# A nanobody at the surface of a periplasmic substrate-binding protein

A proline sits in a loop just ahead of a strand, offering its rigid, nonpolar ring to a site that also includes helices rich in charged side chains. It belongs to the target, a substrate-binding periplasmic protein from an uncultured Cloacibacillus species. All structures and binding effects described here are computed, and none is measured.

Target sequence: MKRFFAAIAAALTLFAAGGAEAAALRVGTDADFQPYEYYREGDGAFTGFDVELMEELAKLMGYDGVEFVEVSFHDLLGGLNEDKYDAAIAALIVTAERRHEADFSVPYAEDHTVTVTVTGRAAPVGKNMKTVTEKGTTHMVFAQQNYAQQGEIIVADNIKQAVDLIFAGKAGRAVTSKLSARYLIENVYDGRLVITSEDGVAQPLAIAVRKGNAELLDKINDALARYKESGAYDKLYAKYFGADK

Starting nanobody, numbered sequentially along the chain: QVQLVESGGGLVQAGGSLRLSCAASGLTYWTYSMAWFRRAPGKEREFVAAIYLFFGTTYYADSVKGRFTISRDHAKNTVSLQMNSLRPEDTAVYYCAAVRIFSMVILSEEEEYDYWGQGTRVTVSA

Folding the sequences together gives this model.
Amino acid sequence: MKRFFAAIAAALTLFAAGGAEAAALRVGTDADFQPYEYYREGDGAFTGFDVELMEELAKLMGYDGVEFVEVSFHDLLGGLNEDKYDAAIAALIVTAERRHEADFSVPYAEDHTVTVTVTGRAAPVGKNMKTVTEKGTTHMVFAQQNYAQQGEIIVADNIKQAVDLIFAGKAGRAVTSKLSARYLIENVYDGRLVITSEDGVAQPLAIAVRKGNAELLDKINDALARYKESGAYDKLYAKYFGADK
Amino acid sequence: QVQLVESGGGLVQAGGSLRLSCAASGLTYWTYSMAWFRRAPGKEREFVAAIYLFFGTTYYADSVKGRFTISRDHAKNTVSLQMNSLRPEDTAVYYCAAVRIFSMVILSEEEEYDYWGQGTRVTVSA
Repeated sequence: MKRFFAAIAAALTLFAAGGAEAAALRVGTDADFQPYEYYREGDGAFTGFDVELMEELAKLMGYDGVEFVEVSFHDLLGGLNEDKYDAAIAALIVTAERRHEADFSVPYAEDHTVTVTVTGRAAPVGKNMKTVTEKGTTHMVFAQQNYAQQGEIIVADNIKQAVDLIFAGKAGRAVTSKLSARYLIENVYDGRLVITSEDGVAQPLAIAVRKGNAELLDKINDALARYKESGAYDKLYAKYFGADK
Repeated sequence: QVQLVESGGGLVQAGGSLRLSCAASGLTYWTYSMAWFRRAPGKEREFVAAIYLFFGTTYYADSVKGRFTISRDHAKNTVSLQMNSLRPEDTAVYYCAAVRIFSMVILSEEEEYDYWGQGTRVTVSA
């Protein structure tokens, strides 16, 4: 009888220690990919679709918030394996290769690869039209598969560098995210860029965790389901991408 | 406990239409993909169509593209398969399947699915 009461007291102690979930969730990201995650001009606020989504999911999972850890996109999944953060969000398109490096949530959005040029610029003629794309992305793979026979593939570190290169005339086209390109055309470049083609294959975006972290992955997926069910996901999506998705 | 129950099978003439329904229970709807597979007499079970329930993103086998439409209805907790322009080679037992997706997997692979219905027979007469 008294050993049973001692076991109950020990269980209550362990239950109280479970309050460690009040810590922040550590999340790796690449903070130069509008409108998913970026620093807003003017006030420098860290914001975006992925930022707000992850903050709401962390709250639903019982965390005290999100500690974002900034890394370059091509180092993002490596940082999970180096225990620099517990999860990663950065408009990550799920691919077979990336699934070897991480486990992924259910998709939280879908995107496409598009080709973008400067508005009103004549299409280059001949064999040497250069294409710029972003290092380590599925858009780079698409560009290599579809444009390498037409000229050099220039690998940029981020979308800003890629856009700078086509404005400078160093490349004739950029290959990047449809949703990012649409946002940038409308909100940053005032129509000075135009989408000239789109891949018809939908590409799922998901949150990455270290391979084998099923507990965190289950929490993320349950939070995504609850966020969708509440209607809050659709409102967030419309805020960034419009109701006509 | 996840349960999948198909309905809507039957006999139909070539060129006709048929709508299958799969009622799902015991699952967190939004975290699943659902699919239709079919088994024709003397053949292996083959992929027909899948849907990721969160967005409604759909996938189709080449043999049914343009003729079949998979759709979701969260209010009824169902997934449906609208089959138009039916051909005798569409004759099969049609199975509903579901998997809780933690990442994009190959939705055409039957080994990816954890839950299966008992099937509903579709016969397309010449």

At the start, the binder's Tyr52 and Phe55, in its CDR2 loop, lie against that proline, Pro107. Binder Trp30 in CDR1 and Phe54 in CDR2 meet the helix around target Lys228, while CDR3 reaches target Val94, Arg99 and Val106. Every swap is in the binder, and the starting design is the first running best.

## 1. Trp30Glu/Phe54Ile/Phe55Met

Trp30Glu/Phe54Ile/Phe55Met comes out behind in the prediction. The original rings cover much of the site: Trp30 lies on target Ala225, Lys228 and Glu229, Phe54 on target Leu224, Lys228 and Tyr233, and Phe55 on target Pro107 to Ala109. The variant cannot be placed reliably, and no single swap can be blamed.

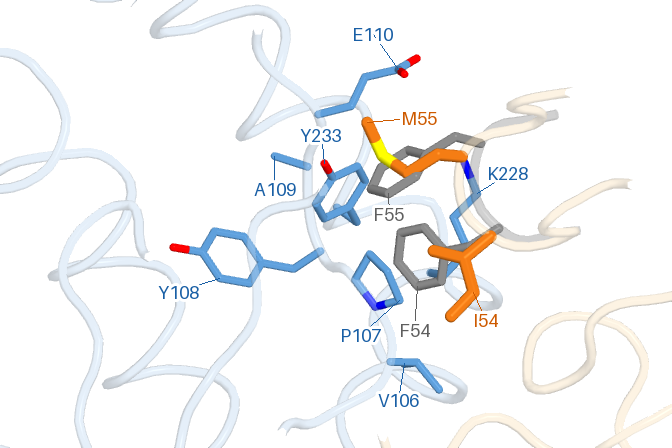
Phe55Met and Phe54Ile are laid onto the earlier pose, old side chains gray and new orange, with target residues including Pro107, Tyr108 and Tyr233 in blue. Here and below, any dashes link polar atoms that lie close in one sampled model; a bond that most other predictions lack is treated as absent in the text.

## 2. Tyr52Gly/Ile101Val/Glu112Asp

With Tyr52Gly/Ile101Val/Glu112Asp, predicted binding is reduced. Binder Tyr52 originally hydrogen-bonds to the backbone of target Pro107, and binder Ile101 touches target Val106, while binder Glu112 has no steady partner. No dependable pose emerges, so the cause remains open.

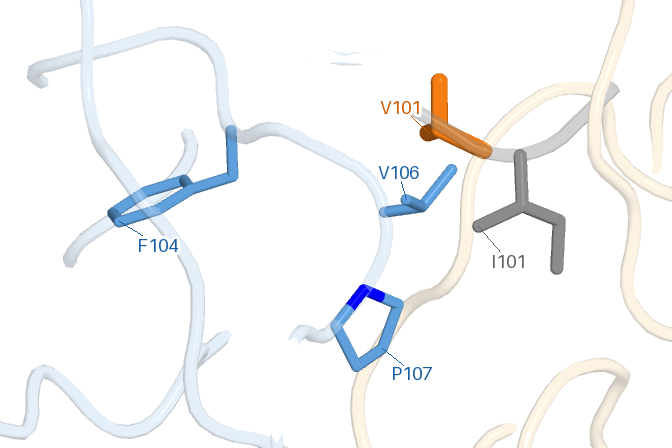
Ile101Val is shown with target Phe104, Val106 and Pro107.

## 3. Trp30Leu

Trp30Leu leaves predicted binding essentially unchanged. Leucine keeps the contact with target Ala225 but gives up Lys228 and the hydrogen bond to Glu229. The nanobody shifts, gaining contacts with target Gly200, Pro204 and Val94 while losing some in CDR2. These changes may offset each other, and the swap is not kept.

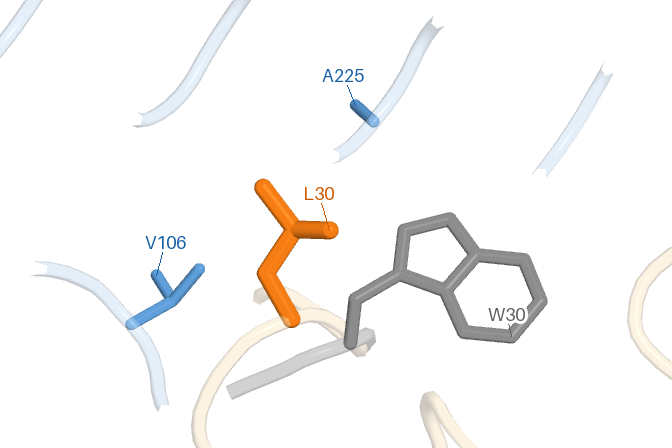
Trp30Leu appears beside target Val106 and Ala225, with the old binder laid onto the new pose.

## 4. Trp30Ser

Trp30Ser is predicted to weaken binding. The indole that covers the target helix is gone, and the variant has no well-defined placement. Since leucine is tolerated, serine probably offers too little nonpolar surface.

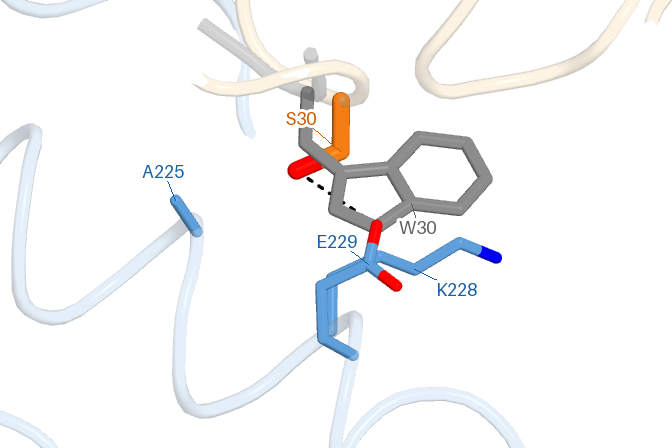
Trp30Ser is drawn with target Ala225, Lys228 and Glu229.

## 5. Trp30Leu/Phe54Met/Arg100Thr

The prediction puts Trp30Leu/Phe54Met/Arg100Thr behind the running best. It removes both rings that meet target Lys228, along with the arginine that forms a salt bridge to target Asp222, and the pose becomes uncertain. Trp30Leu alone is neutral, which points to the other swaps or to the combination.

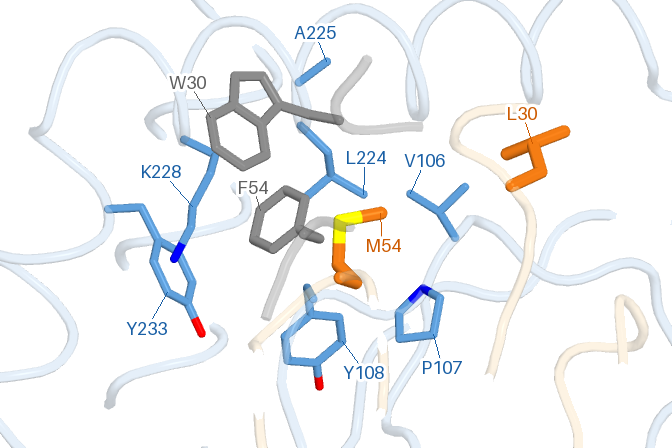
Phe54Met and Trp30Leu are shown near target Leu224, Ala225, Lys228 and Tyr233.

## 6. Tyr52Ile

Tyr52Ile is predicted to strengthen binding greatly and is carried forward. Tyrosine rests on target Pro107 and hydrogen-bonds to its backbone, whereas isoleucine only grazes target Glu110. These contacts do not explain the gain, though a smaller side chain may let neighbouring residues settle more comfortably.

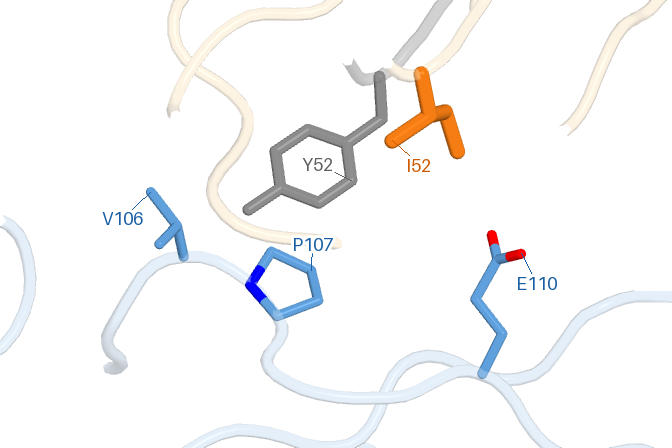
Tyr52Ile appears with target Val106, Pro107 and Glu110.

## 7. Phe55Tyr

Phe55Tyr comes out far behind the new running best in the prediction. Either ring lies along target Pro107, Tyr108, Ala109 and Glu110, and binder Phe54 even gains a contact with target Tyr108. Nothing in the contacts accounts for the loss. Possibly the added hydroxyl is shielded from water without finding a hydrogen-bond partner.

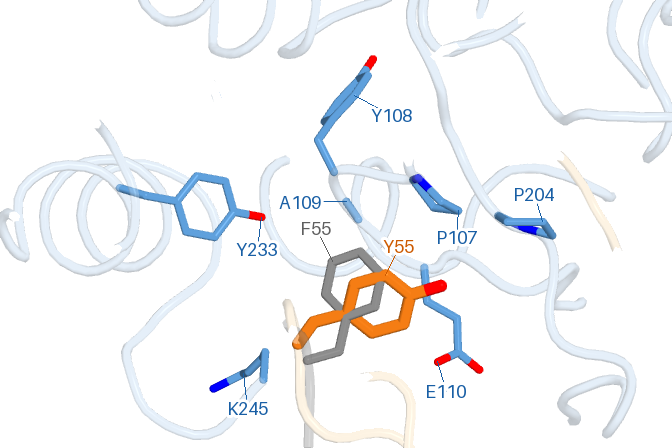
Phe55Tyr is drawn with target Pro107, Tyr108, Ala109 and Glu110.

## 8. Phe54Gln

Phe54Gln reduces predicted binding. Phenylalanine lies against target Lys228 and Tyr233, with a backbone hydrogen bond to Lys228; glutamine bonds instead to the backbone of target Pro107. The nanobody moves, and its Trp30 loses hold of the helix. New contacts with target Glu110, Asp199 and Gly200 apparently fail to compensate.

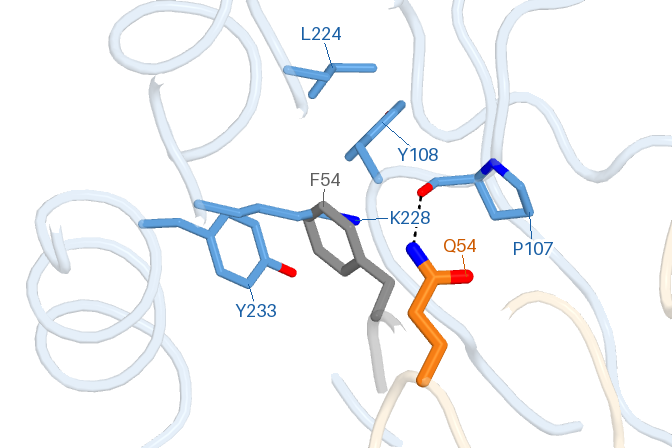
Phe54Gln is shown among target Pro107, Lys228 and Tyr233.

## 9. Phe55Leu/Ile101Val/Ser103Glu

For Phe55Leu/Ile101Val/Ser103Glu, predicted binding is sharply reduced. Leucine does not reach target Glu110 as phenylalanine does, and valine only brushes target Pro107, where isoleucine sits closely. Glutamate replaces a serine that touches target Val94 and brings a negative charge near target Asp103. Looser packing and repulsion may both contribute.

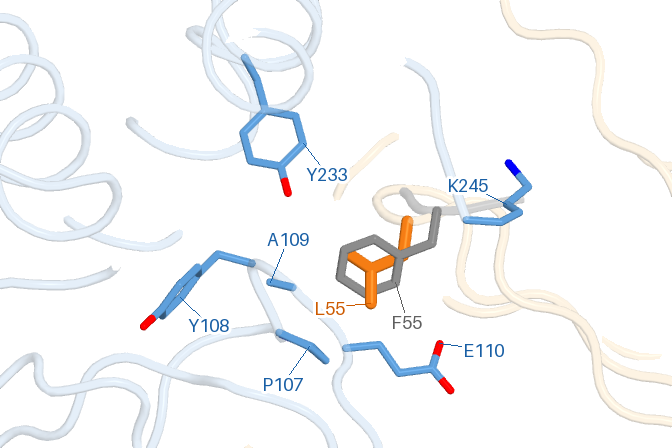
Phe55Leu appears beside target Pro107, Tyr108, Ala109 and Glu110.

## 10. Trp30Ser

Trp30Ser, now in the binder carrying Ile52, falls far behind in the prediction. Tryptophan still spans target Ala225, Lys228 and Glu229 in the running best, and without it no reliable pose is found. The improved CDR2 apparently cannot stand in for this helix contact.

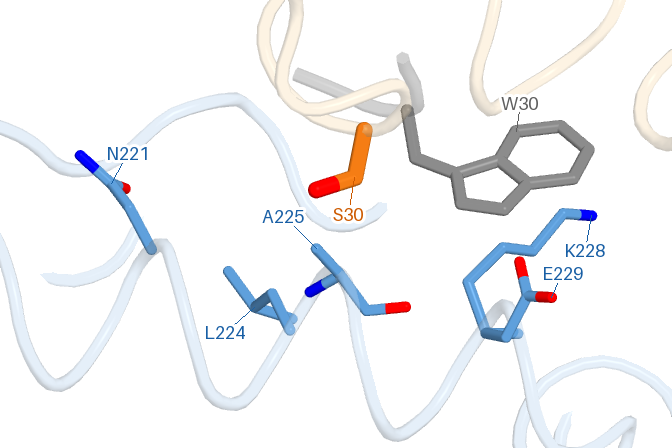
Trp30Ser is laid onto the earlier pose near target Ala225, Lys228 and Glu229.

## 11. Thr57Asp

Thr57Asp is predicted to weaken binding greatly. Threonine hydrogen-bonds to target Glu110, and aspartate would set one carboxylate against another. Repulsion is the likely reason, although the variant's placement is too uncertain to show it.

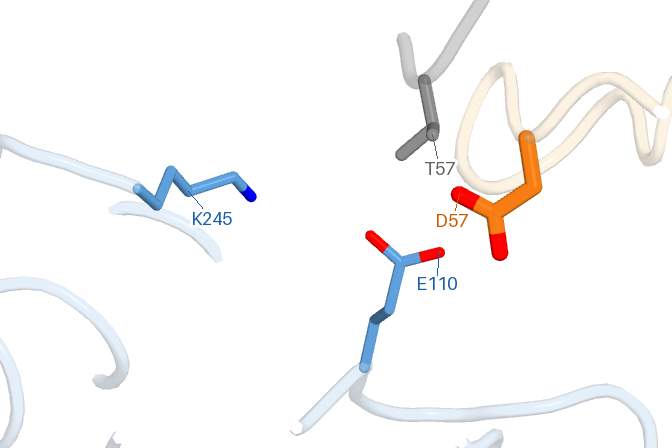
Thr57Asp is drawn with target Glu110 and Lys245.

## 12. Tyr29Phe/Trp30Ser/Thr57Ser

Tyr29Phe/Trp30Ser/Thr57Ser comes out far behind in the prediction. Binder Tyr29 has no lasting target contact, but the other swaps alter the partners of target Glu229 and Glu110, and the pose is unresolved. Trp30Ser is so costly alone that little can be learned about its two conservative companions.

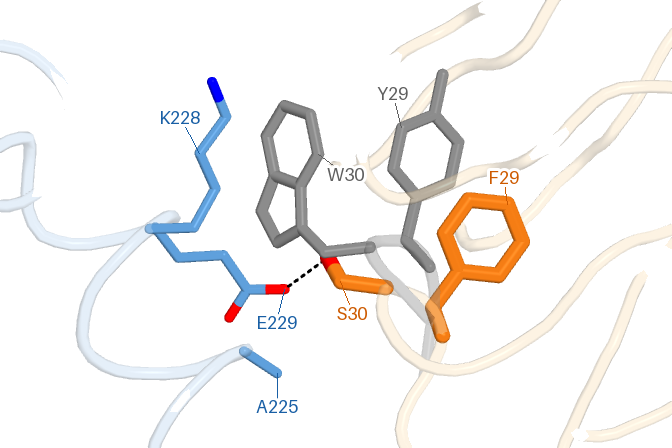
Trp30Ser and Tyr29Phe are shown with target Ala225, Lys228 and Glu229.

## 13. Thr31Arg/Phe55Tyr/Ser103Met

With Thr31Arg/Phe55Tyr/Ser103Met, predicted binding is greatly reduced. Long side chains replace the small ones touching target Val106 and Val94, and no trustworthy pose results. Crowding is possible, but Phe55Tyr by itself already gives a large loss.

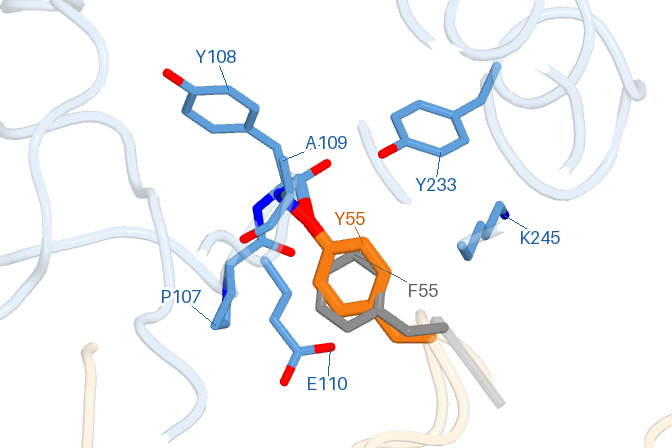
Phe55Tyr appears near target Pro107, Tyr108, Glu110 and Tyr233.

## 14. Ser103Leu

Ser103Leu is predicted to weaken binding. Leucine retains serine's contact with target Val94 and adds Arg99 and Pro204, so lost contact is not the explanation. The larger side chain may fit awkwardly or strain CDR3.

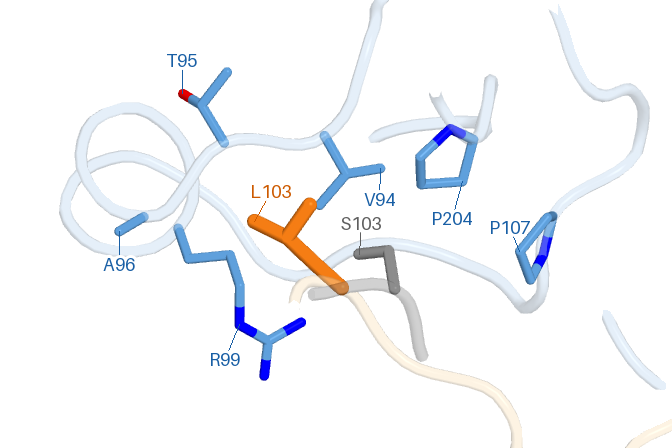
Ser103Leu is drawn among target Val94, Arg99 and Pro204.

## 15. Thr57Arg/Phe102Asp/Ser103Gly

Thr57Arg/Phe102Asp/Ser103Gly comes out ahead in the prediction, and all three swaps enter the running best. Arginine turns the hydrogen bond with target Glu110 into a salt bridge. Aspartate replaces a ring that merely skims target Phe104, Ser105 and Asn221, and pairs with target Arg99. Glycine gives up serine's contact with target Val94, while binder Met104 gains one with target Ala96. Matching charges plausibly explain the gain, but none of these swaps is tested alone.

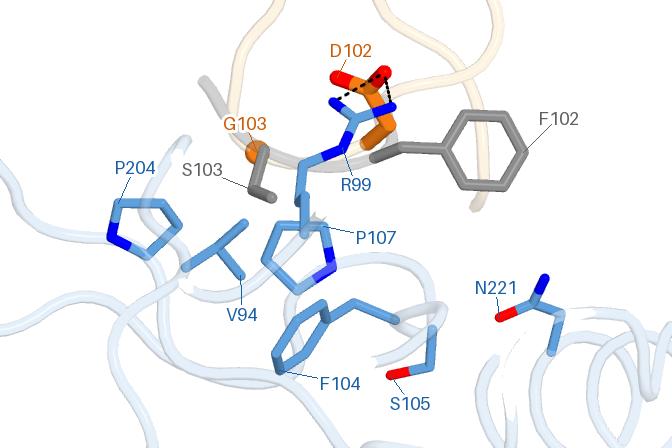
Phe102Asp and Ser103Gly are shown with target Val94, Arg99, Pro107 and Pro204.

## 16. Trp30Ser

Trp30Ser in this new running best sharply reduces predicted binding. Serine still touches and hydrogen-bonds to target Glu229, but leaves Ala225 and Lys228 uncovered, and binder Ile101 parts from target Val106. Because the hydrogen bond survives, tryptophan's value probably lies mainly in its broad nonpolar face.

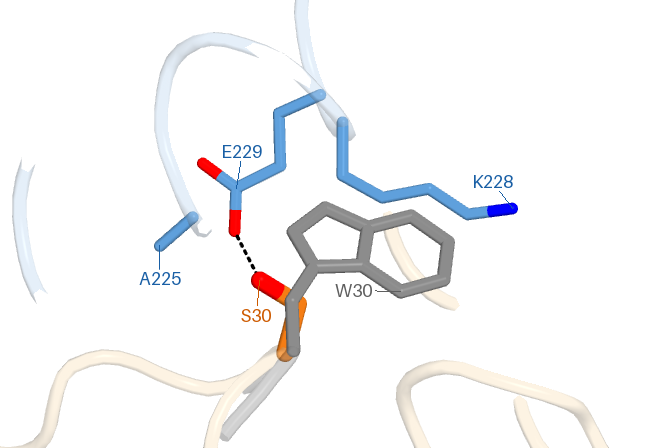
Trp30Ser appears beside target Ala225, Lys228 and Glu229.

## 17. Trp30Ser/Arg57Ser/Asp102Tyr

The prediction places Trp30Ser/Arg57Ser/Asp102Tyr far behind. It removes the indole from the helix and the charged partners of target Glu110 and Arg99, leaving no convincing pose. The cost of losing the salt bridges cannot be separated from that of Trp30Ser.

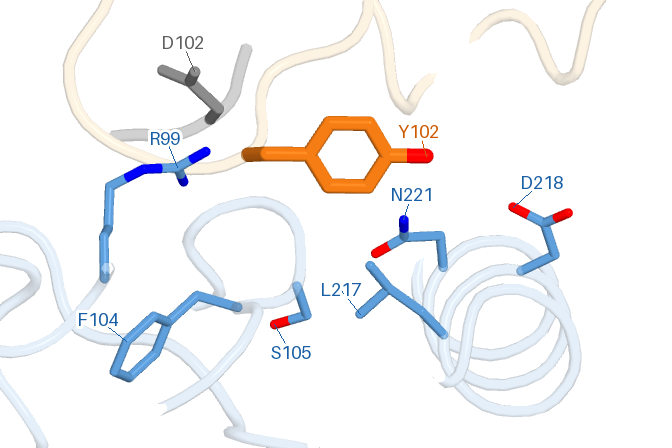
Asp102Tyr is drawn with target Arg99, Phe104, Asp218 and Asn221.

## The resulting design

The overall best is the design from trial 15, carrying Tyr52Ile/Thr57Arg/Phe102Asp/Ser103Gly. It comes out far ahead of the start in the prediction, and its interface is modelled with moderate confidence. One possible repulsion is present, between binder Arg72 and target Lys228.

Final sequence: QVQLVESGGGLVQAGGSLRLSCAASGLTYWTYSMAWFRRAPGKEREFVAAIILFFGRTYYADSVKGRFTISRDHAKNTVSLQMNSLRPEDTAVYYCAAVRIDGMVILSEEEEYDYWGQGTRVTVSA

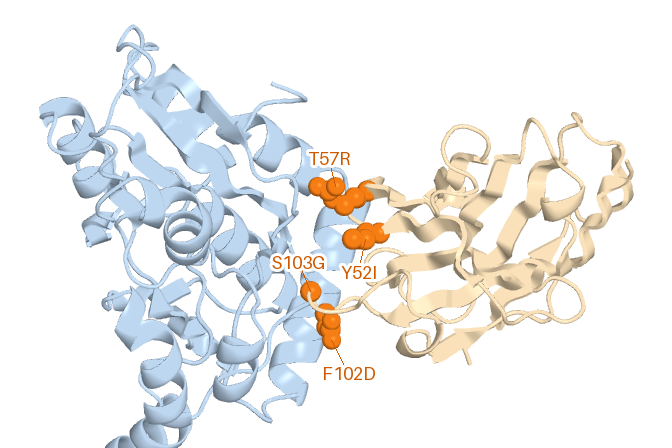
The whole final complex shows the target in pale blue and the binder in pale orange, with side chains that differ from the start as orange spheres.

## What this target wants from a binder

The predictions favor nonpolar side chains over the target's helix and proline-bearing loop. Binder position 30 needs enough bulk to lie against the helix: tryptophan serves, and leucine matches it in the starting design. Phenylalanine is favored at 54, against target Lys228 and Tyr233, and at 55, along target Pro107 to Glu110. At 52, isoleucine is strongly preferred to tyrosine despite making little contact. Binder Ile101 and Met104 cover target Val106 and Val94 respectively, though neither is tested alone.

Around this core, the predictions favor complementary charges, supported as a set: binder Arg57 opposite target Glu110 and binder Asp102 opposite target Arg99, with glycine next to it at 103.

They disfavor serine at binder position 30, glutamine at 54, tyrosine at 55, aspartate at 57 and, probably, bulky side chains at 103. On this surface, an added contact or a preserved hydrogen bond is no guarantee of better predicted binding.